Improving a nanobody against a Pseudomonas DUF2845 protein

The target is a DUF2845 domain-containing protein from Pseudomonas, possibly represented here by a single domain. The binder is a nanobody of 121 residues. Everything said here about structures and binding comes from computation, not measurement.

Target sequence: MPFNALRVSVLLILSTIVWPAHAESLRCGSQLVNTDDHISEIYRKCGRPGSRANLGYIEVVDSYRRRSDVKVEEWVYGPWNGMYHYLTFRGDRLFKIESKRGQ

Starting nanobody: QVQLQESGGGVVGPGGSLRLACAFSGRTFSIYQIAWFRQTPGEERDFVAAIRLRSDRTSYGDFVEGRFTITRDNAKNTVNLQMNFLKPEDTADYYCAAMFIRSDGDFYMYWGQGTQVTVSS

A model of the two together, with the target as the first chain:
């Protein structure tokens, strides 16, 4: 059995790991907020964002195939340790967290 | 890729009218939602109007109060905002944006560079 192949495979596995673009949670000081948390909880734990933007409405389809329009809003926090955090809300719930290094 | 160019901004007296145009370039115009936003210095960007190009459904910000109309020109891949009965508080930079909404509910935004509207006596 080729013993070199096993060791090379371990190293290659580490080099080919693809990380997701989204975070499921964000640390605001000692507090943690998660996707699906209510917008008021985010404000209480993370404080006033550096900016907010009303992005209008999008159509969403639920598991019962019902269509509704949902308000979309973006909050930006940071820079915290060189990182900006973009929080997307759909209605009153946190939908997505994206973190990007600042310039 | 997707690019947006606004035009039609300018200076007008109170009660006047302006027509803004958003020229879309890129693939598959009809799959987007095109929207107008406005921003004054030191304030947050605010939603003005949107049209969903797949269905022609429209929506408007509350402050519009029936004064603005969003329409599309299919032949030119252009979305227009007709603005009537303009007030000094309508003074702002107006931005066009294209929104692509994915099936999982996530979305992408592409922004234009903006066009200034000034309503002054």
């Amino acid at each position: 059995m080729p013993f070199n192949a096993l060791r090379v495979s371990v190293l290659l596995i580490l080099s080919t790991i693809v990380w997701p673009a989204h975070a499921e949670s964000l640390r605001c000081g000692s507090q943690l907020v998660n996707t699906d948390d209510h917008i008021s909880e985010i404000y209480r734990k993370c404080g006033r964002p550096g900016s907010r933007a009303n992005l209008g409405y999008i159509e969403v389809v639920d598991s019962y195939r019902r269509r509704s329009d949902v308000k979309v809003e973006e909050w930006v926090y940071g820079p915290w340790n060189g990182m900006y955090h973009y929080l997307t809300f759909r209605g009153d719930r946190l939908f997505k967290i994206e973190s990007k290094r600042g310039q | 890729q997707v690019q947006l160019q606004e035009s039609g901004g300018g200076v007008v007296g109170p009660g006047g009218s302006l027509r803004l145009a958003c020229a879309f370039s890129g693939r598959t115009f009809s799959i987007y939602q095109i929207a107008w936003f406005r921003q004054t210095p030191g304030e947050e960007r605010d939603f003005v109007a949107a049209i969903r190009l797949r269905s022609d459904r429209t929506s408007y910000g509350d402050f519009v109060e029936g004064r603005f109309t969003i329409t599309r020109d299919n032949a030119k891949n252009t979305v227009n905002l007709q603005m009537n009965f303009l007030k000094p508080e309508d003074t702002a930079d107006y931005y066009c944006a294209a929104m692509f909404i994915r099936s999982d509910g996530d979305f992408y935004m592409y922004w234009g560079q903006g066009t200034q509207v000034t309503v002054s006596s």

The site lies on the target's beta strands, where hydrophobic L55, Y57, I58, V72 and F95 mix with acidic E59 and D69 and basic R90 and K96. Numbering is sequential along each chain and follows no antibody scheme. Residues belong to the nanobody unless assigned to the target. Each trial makes one or more replacements in the baseline, the best design so far.

Trial 1 makes the replacement S55D in CDR2, and its predicted affinity trails that of the baseline. S55 has no consistent contact with the target, and the variant cannot be placed reliably, so contacts offer no explanation. The starting design stays.

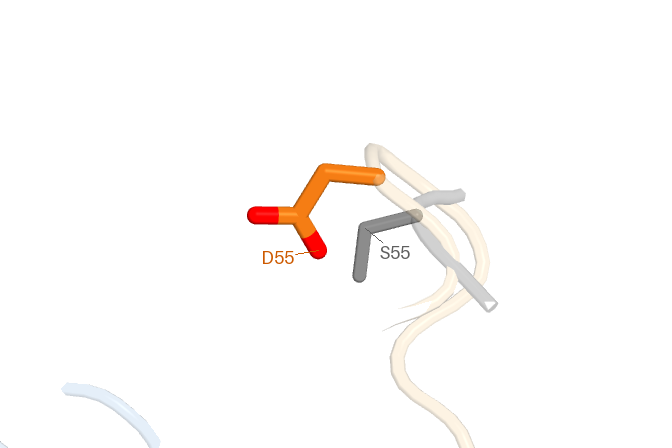
S55D, with no target residue near enough to draw; close-ups show old side chains in gray, new ones in orange and target residues in blue. Here and below, any dashes link polar atoms that lie close in one sampled model; the text goes by what most predictions agree on, which may be fewer bonds.

Trial 2 combines R52W in CDR2 with I101L and G105A in CDR3. Given these replacements, the model would expect diminished binding. In the baseline, R52 rests against target E59, I101 meets target I58, and the G105 backbone hydrogen-bonds to target R90. Removing a positive charge beside an acid may be costly, but the variant's placement is uncertain and no replacement can be singled out. All are dropped.

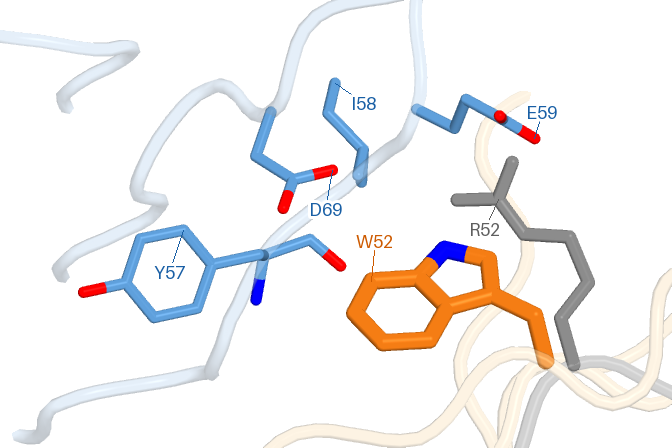
R52W with target Y57, I58, E59 and D69.

Trial 3 tests L53M in CDR2. In simulations of the complex, this variant is predicted to bind more favorably than the baseline. Neither side chain holds a contact with the target. Elsewhere, Y32 now meets target I58 and hydrogen-bonds to the backbone of target E59, and framework F47 reaches target Y57, while R52 leaves target E59. The flexible methionine may act indirectly, letting the loops settle differently. L53M enters the baseline.

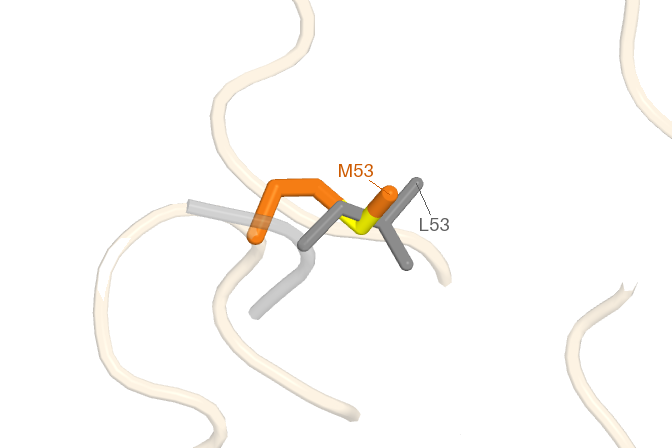
L53M, with no target residue close enough to show.

Trial 4 tests S59Y in CDR2, which increases predicted binding according to the structural model. Serine only grazes target Y57. Tyrosine lies against target Y57 and D69 and hydrogen-bonds to the latter. Its ring supplies surface and its hydroxyl suits a carboxylate, a plausible match for this mixed aromatic and acidic patch. S59Y is kept.

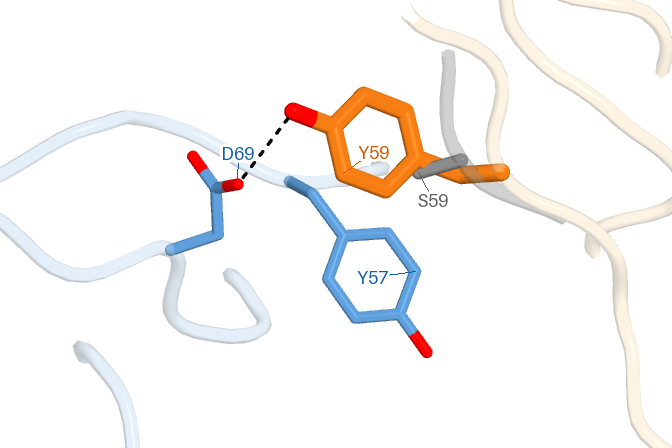
S59Y with target Y57 and D69.

Trial 5 tests D106Q in CDR3, and its predicted affinity falls far below that of the baseline. Aspartate forms a salt bridge with target K96 and a hydrogen bond with target H22, whereas neutral glutamine only brushes these residues and target F95. Y32 also loses its contacts, and R52 trades a hydrogen bond to the backbone of target Y57 for contact with target E59. The negative charge seems to anchor CDR3, and D106 stays.

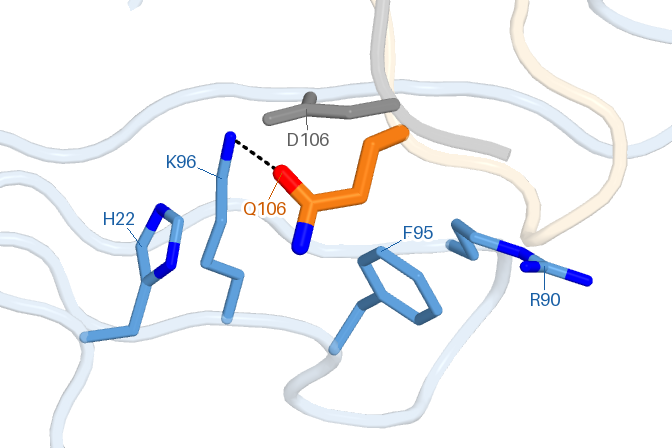
D106Q with target H22, R90, F95 and K96.

Trial 6 tests G105Y in CDR3, for which the model would expect greatly diminished binding. Glycine brings its backbone close enough to hydrogen-bond to target R90, while the tyrosine variant has no dependable placement. A bulky ring may crowd this approach or disturb the loop's shape. G105 is retained.

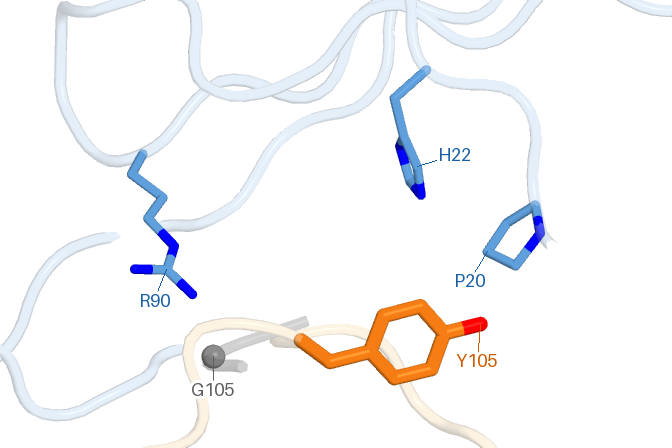
G105Y with target P20, H22 and R90.

Trial 7 pairs S55D in CDR2 with M109F in CDR3. In simulations, the variant is predicted to bind more favorably than the baseline. Position 55 stays clear of the target, and phenylalanine, like methionine, only skims target L55. The gains appear nearby, where R52 and R54 form salt bridges with target E59, although R52 gives up its hydrogen bond to the backbone of target Y57. S55D alone was unfavorable in the starting design, so the difference could come from F109, from the changed background or from the combination. Both replacements are carried forward.

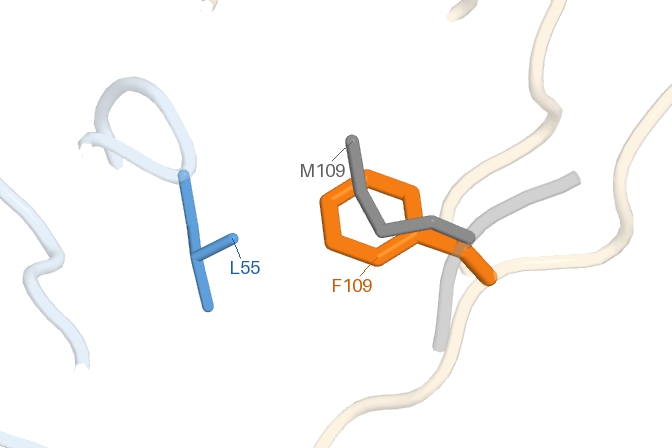
M109F with target L55.

Trial 8 combines Q33R in CDR1 with G105D in CDR3. According to the structural model, the pair sharply decreases predicted binding. Both original residues make hydrogen bonds involving a backbone, Q33 to that of target Y57 and G105 through its own to target R90. Such bonds need precise spacing, which larger, charged residues could upset. The variant cannot be positioned with confidence, however, and the cause remains open. Neither replacement is kept.

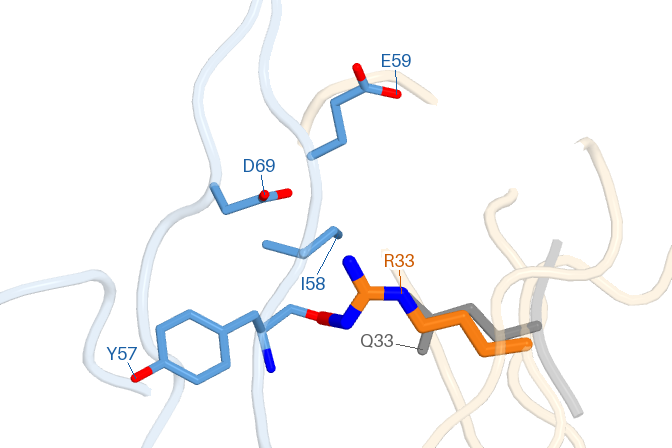
Q33R with target Y57, I58, E59 and D69.

Trial 9 brings together Y59I in CDR2 and I101N and G105P in CDR3. The predicted affinity trails the baseline's by a wide margin. Isoleucine still contacts target Y57 and D69 but has no hydroxyl for the hydrogen bond. Polar N101 loses the hydrophobic contact with target I58. Proline preserves the backbone bond to target R90 and reaches target F95, while neighboring D106 loses its close fit against target F95 and K96. Any of these losses could contribute, and the baseline stands.

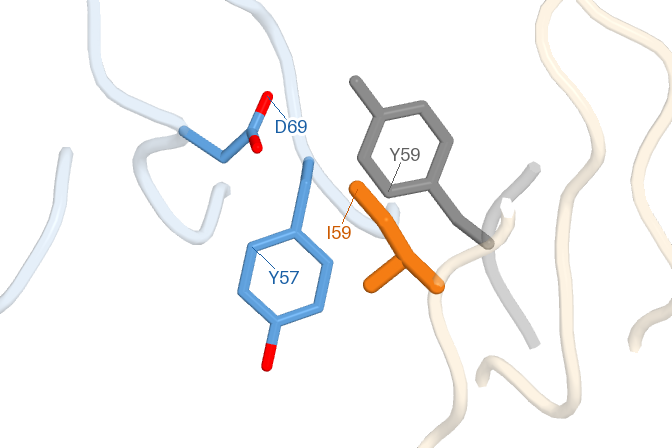
Y59I with target Y57 and D69.

Trial 10 makes F107N and F109Q, both in CDR3. Given this pair, the model would expect much weaker binding. F107 sits against target L55, V72 and T88, and F109 lightly contacts target L55. Neither amide keeps a lasting contact, the nanobody shifts on the target, and Y32 loses its hold. This largely nonpolar patch probably needs hydrophobic cover, though the two replacements are not tested separately. Both phenylalanines stay.

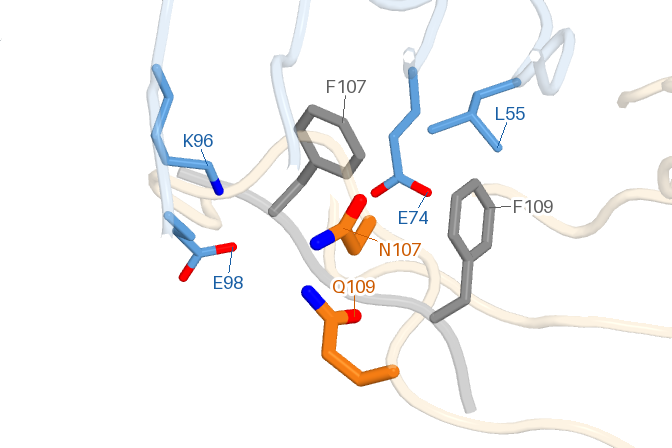
F107N and F109Q with target L55, E74, K96 and E98, the old binder overlaid on the new pose.

Trial 11 tests I101L alone in CDR3. In simulations, this variant is expected to bind about as favorably as the baseline. Leucine does not maintain isoleucine's contact with target I58, which suggests that this particular contact is dispensable, at least with a similar hydrophobic side chain in place. The baseline is unchanged.

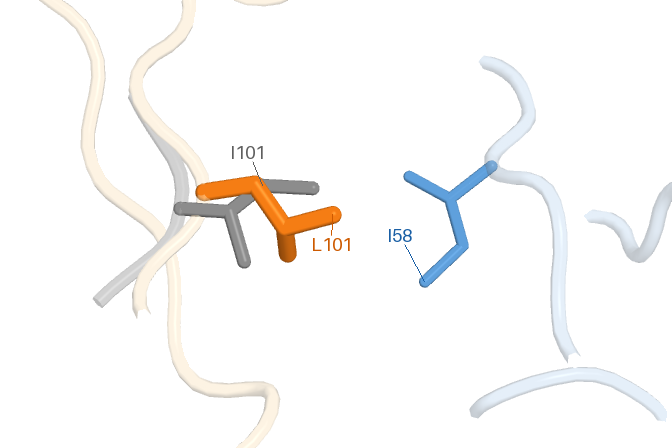
I101L with target I58.

Trial 12 combines R52H and Y59W in CDR2 with D106Q in CDR3. According to the structural model, the set greatly decreases predicted binding. Shorter, mostly neutral histidine loses arginine's salt bridges with target E59 and D69. Tryptophan covers target Y57 and D69 without the hydrogen bond, and glutamine again gives up the salt bridge to target K96. Closer contact between F109 and target L55 does not compensate. Since D106Q was very unfavorable alone, the cost of the other two is unclear. All are discarded.

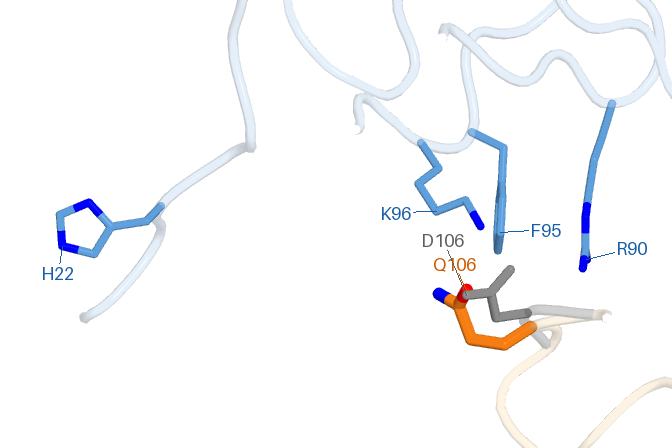
D106Q with target H22, R90, F95 and K96.

Trial 13 combines Y32H in CDR1 with R57P and Y59R in CDR2. The predicted affinity is far lower than the baseline's. Histidine rests against target E59 but loses tyrosine's hydrogen bond to that backbone and its contact with target I58. Proline removes the salt bridge from position 57 to target D69 and may also strain the loop. R59 makes its own bridge to target D69 and still contacts target Y57, but moving the charge does not rescue this combination. The baseline stays.

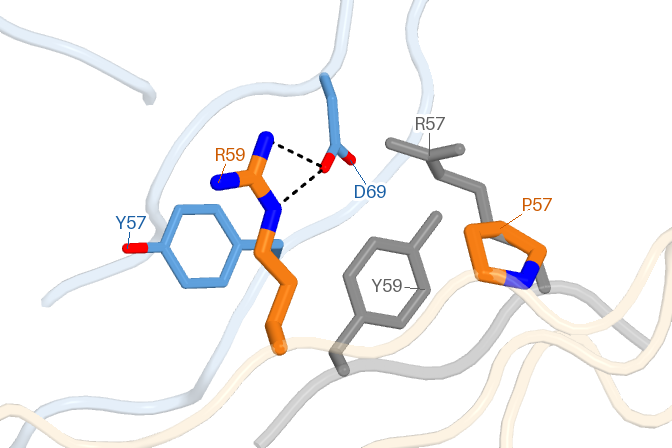
Y59R and R57P with target Y57 and D69.

Trial 14 tests F29S in CDR1, for which the model would expect essentially unaltered binding. Neither residue engages the target, consistent with tolerance of a large change in size and polarity. The replacement is not adopted here.

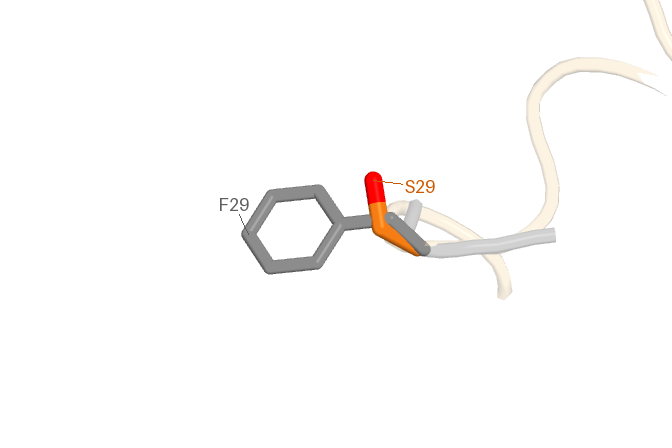
F29S, with no target residue within drawing range.

Trial 15 combines Y59S in CDR2 with M99W and G105D in CDR3. In simulations, the variant is predicted to bind far less favorably than the baseline. The replacements remove the tyrosine that bonds to target D69, add bulk where M99 meets target I58, and alter the glycine beside target R90. No reliable arrangement of the complex emerges, so their effects cannot be separated. None is kept.

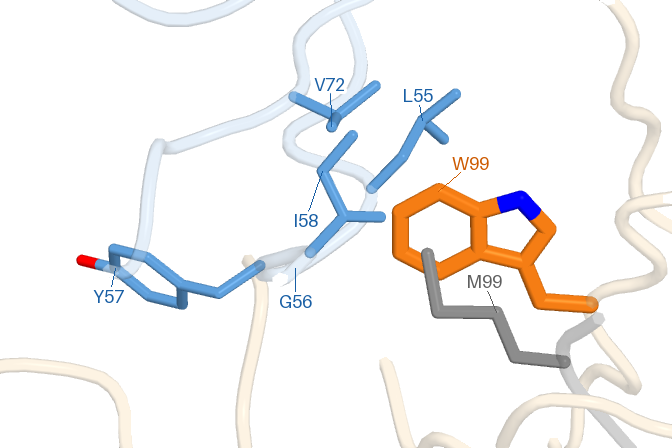
M99W with target L55, G56, Y57, I58 and V72.

Trial 16 joins F29S in CDR1 with I101L and D104A in CDR3. According to the structural model, the combination increases predicted binding. S29 remains off the interface, L101 this time keeps the contact with target I58, and A104, like aspartate, only grazes target F95. These contacts do not explain the gain. F29S and I101L were each neutral alone, which hints at D104A, but it is never isolated and the replacements may cooperate. All three enter the baseline.

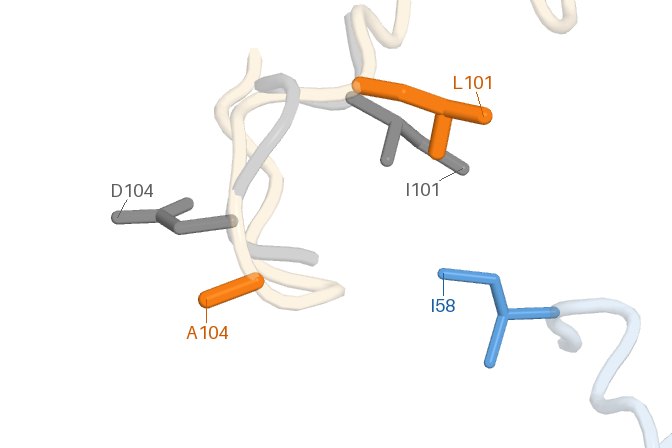
I101L and D104A with target I58.

Trial 17 tests Y59S alone in CDR2, and its predicted affinity trails that of the baseline. Serine contacts target Y57 but no longer reaches target D69. This mirrors trial 4 and supports the inference that the hydroxyl needs tyrosine's length to be useful. Y59 stays.

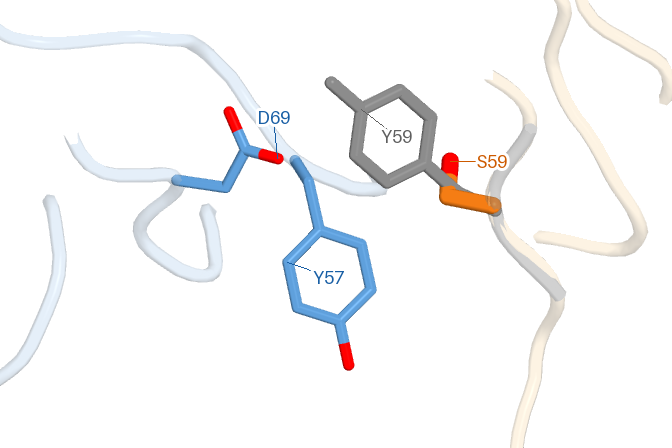
Y59S with target Y57 and D69.

Trial 18 tests F109W in CDR3, for which the model would expect diminished binding. Where phenylalanine only skims target L55, tryptophan hydrogen-bonds to its backbone. However, F47 loses contact with target L55, and M99 and L101 part from target I58. The larger ring seems to gain its bond at the expense of the surrounding hydrophobic fit. F109 is retained.

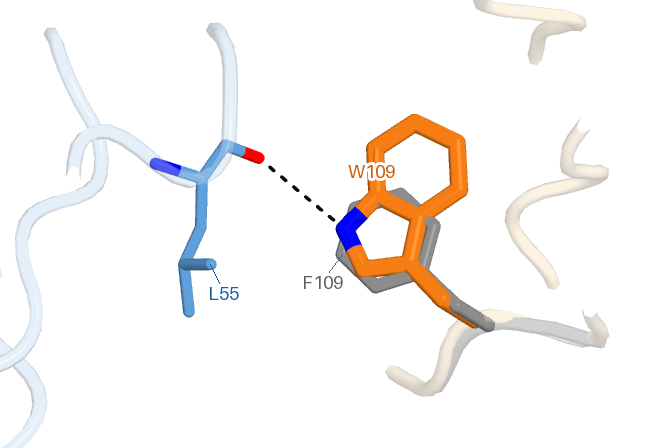
F109W with target L55.

The best design is therefore that of trial 16, carrying F29S, L53M, S55D, S59Y, I101L, D104A and M109F. It is predicted to bind far better than the start, with a confidently modelled interface.

Final nanobody: QVQLQESGGGVVGPGGSLRLACAFSGRTSSIYQIAWFRQTPGEERDFVAAIRMRDDRTYYGDFVEGRFTITRDNAKNTVNLQMNFLKPEDTADYYCAAMFLRSAGDFYFYWGQGTQVTVSS

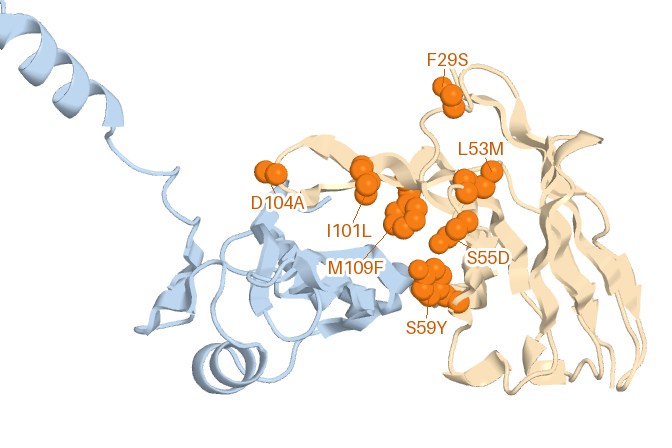
The final complex, with the target in pale blue, the nanobody in pale orange and side chains that differ from the start as orange spheres.

The predictions favor a binder that covers this target's exposed strands with hydrophobic side chains and matches the flanking charges. F37 and F47 meet target L55, while Y32, M99, L101 and F107 gather around target I58, and F107 extends to target V72 and T88. Q33, Y32 and F47 hydrogen-bond to the backbone of the same target strand. R52, R54 and R57 supply positive charge for target E59 and D69.

The clearest preferences are tyrosine at 59 to span target Y57 and D69, aspartate at 106 opposite target K96, and glycine at 105 beside target R90. The predictions disfavor neutralizing D106, putting a bulky ring at 105, making 107 and 109 polar together, and enlarging 109 to tryptophan. They also favor methionine over leucine at 53, a reminder that residues off the interface can matter, perhaps by positioning those that touch the target.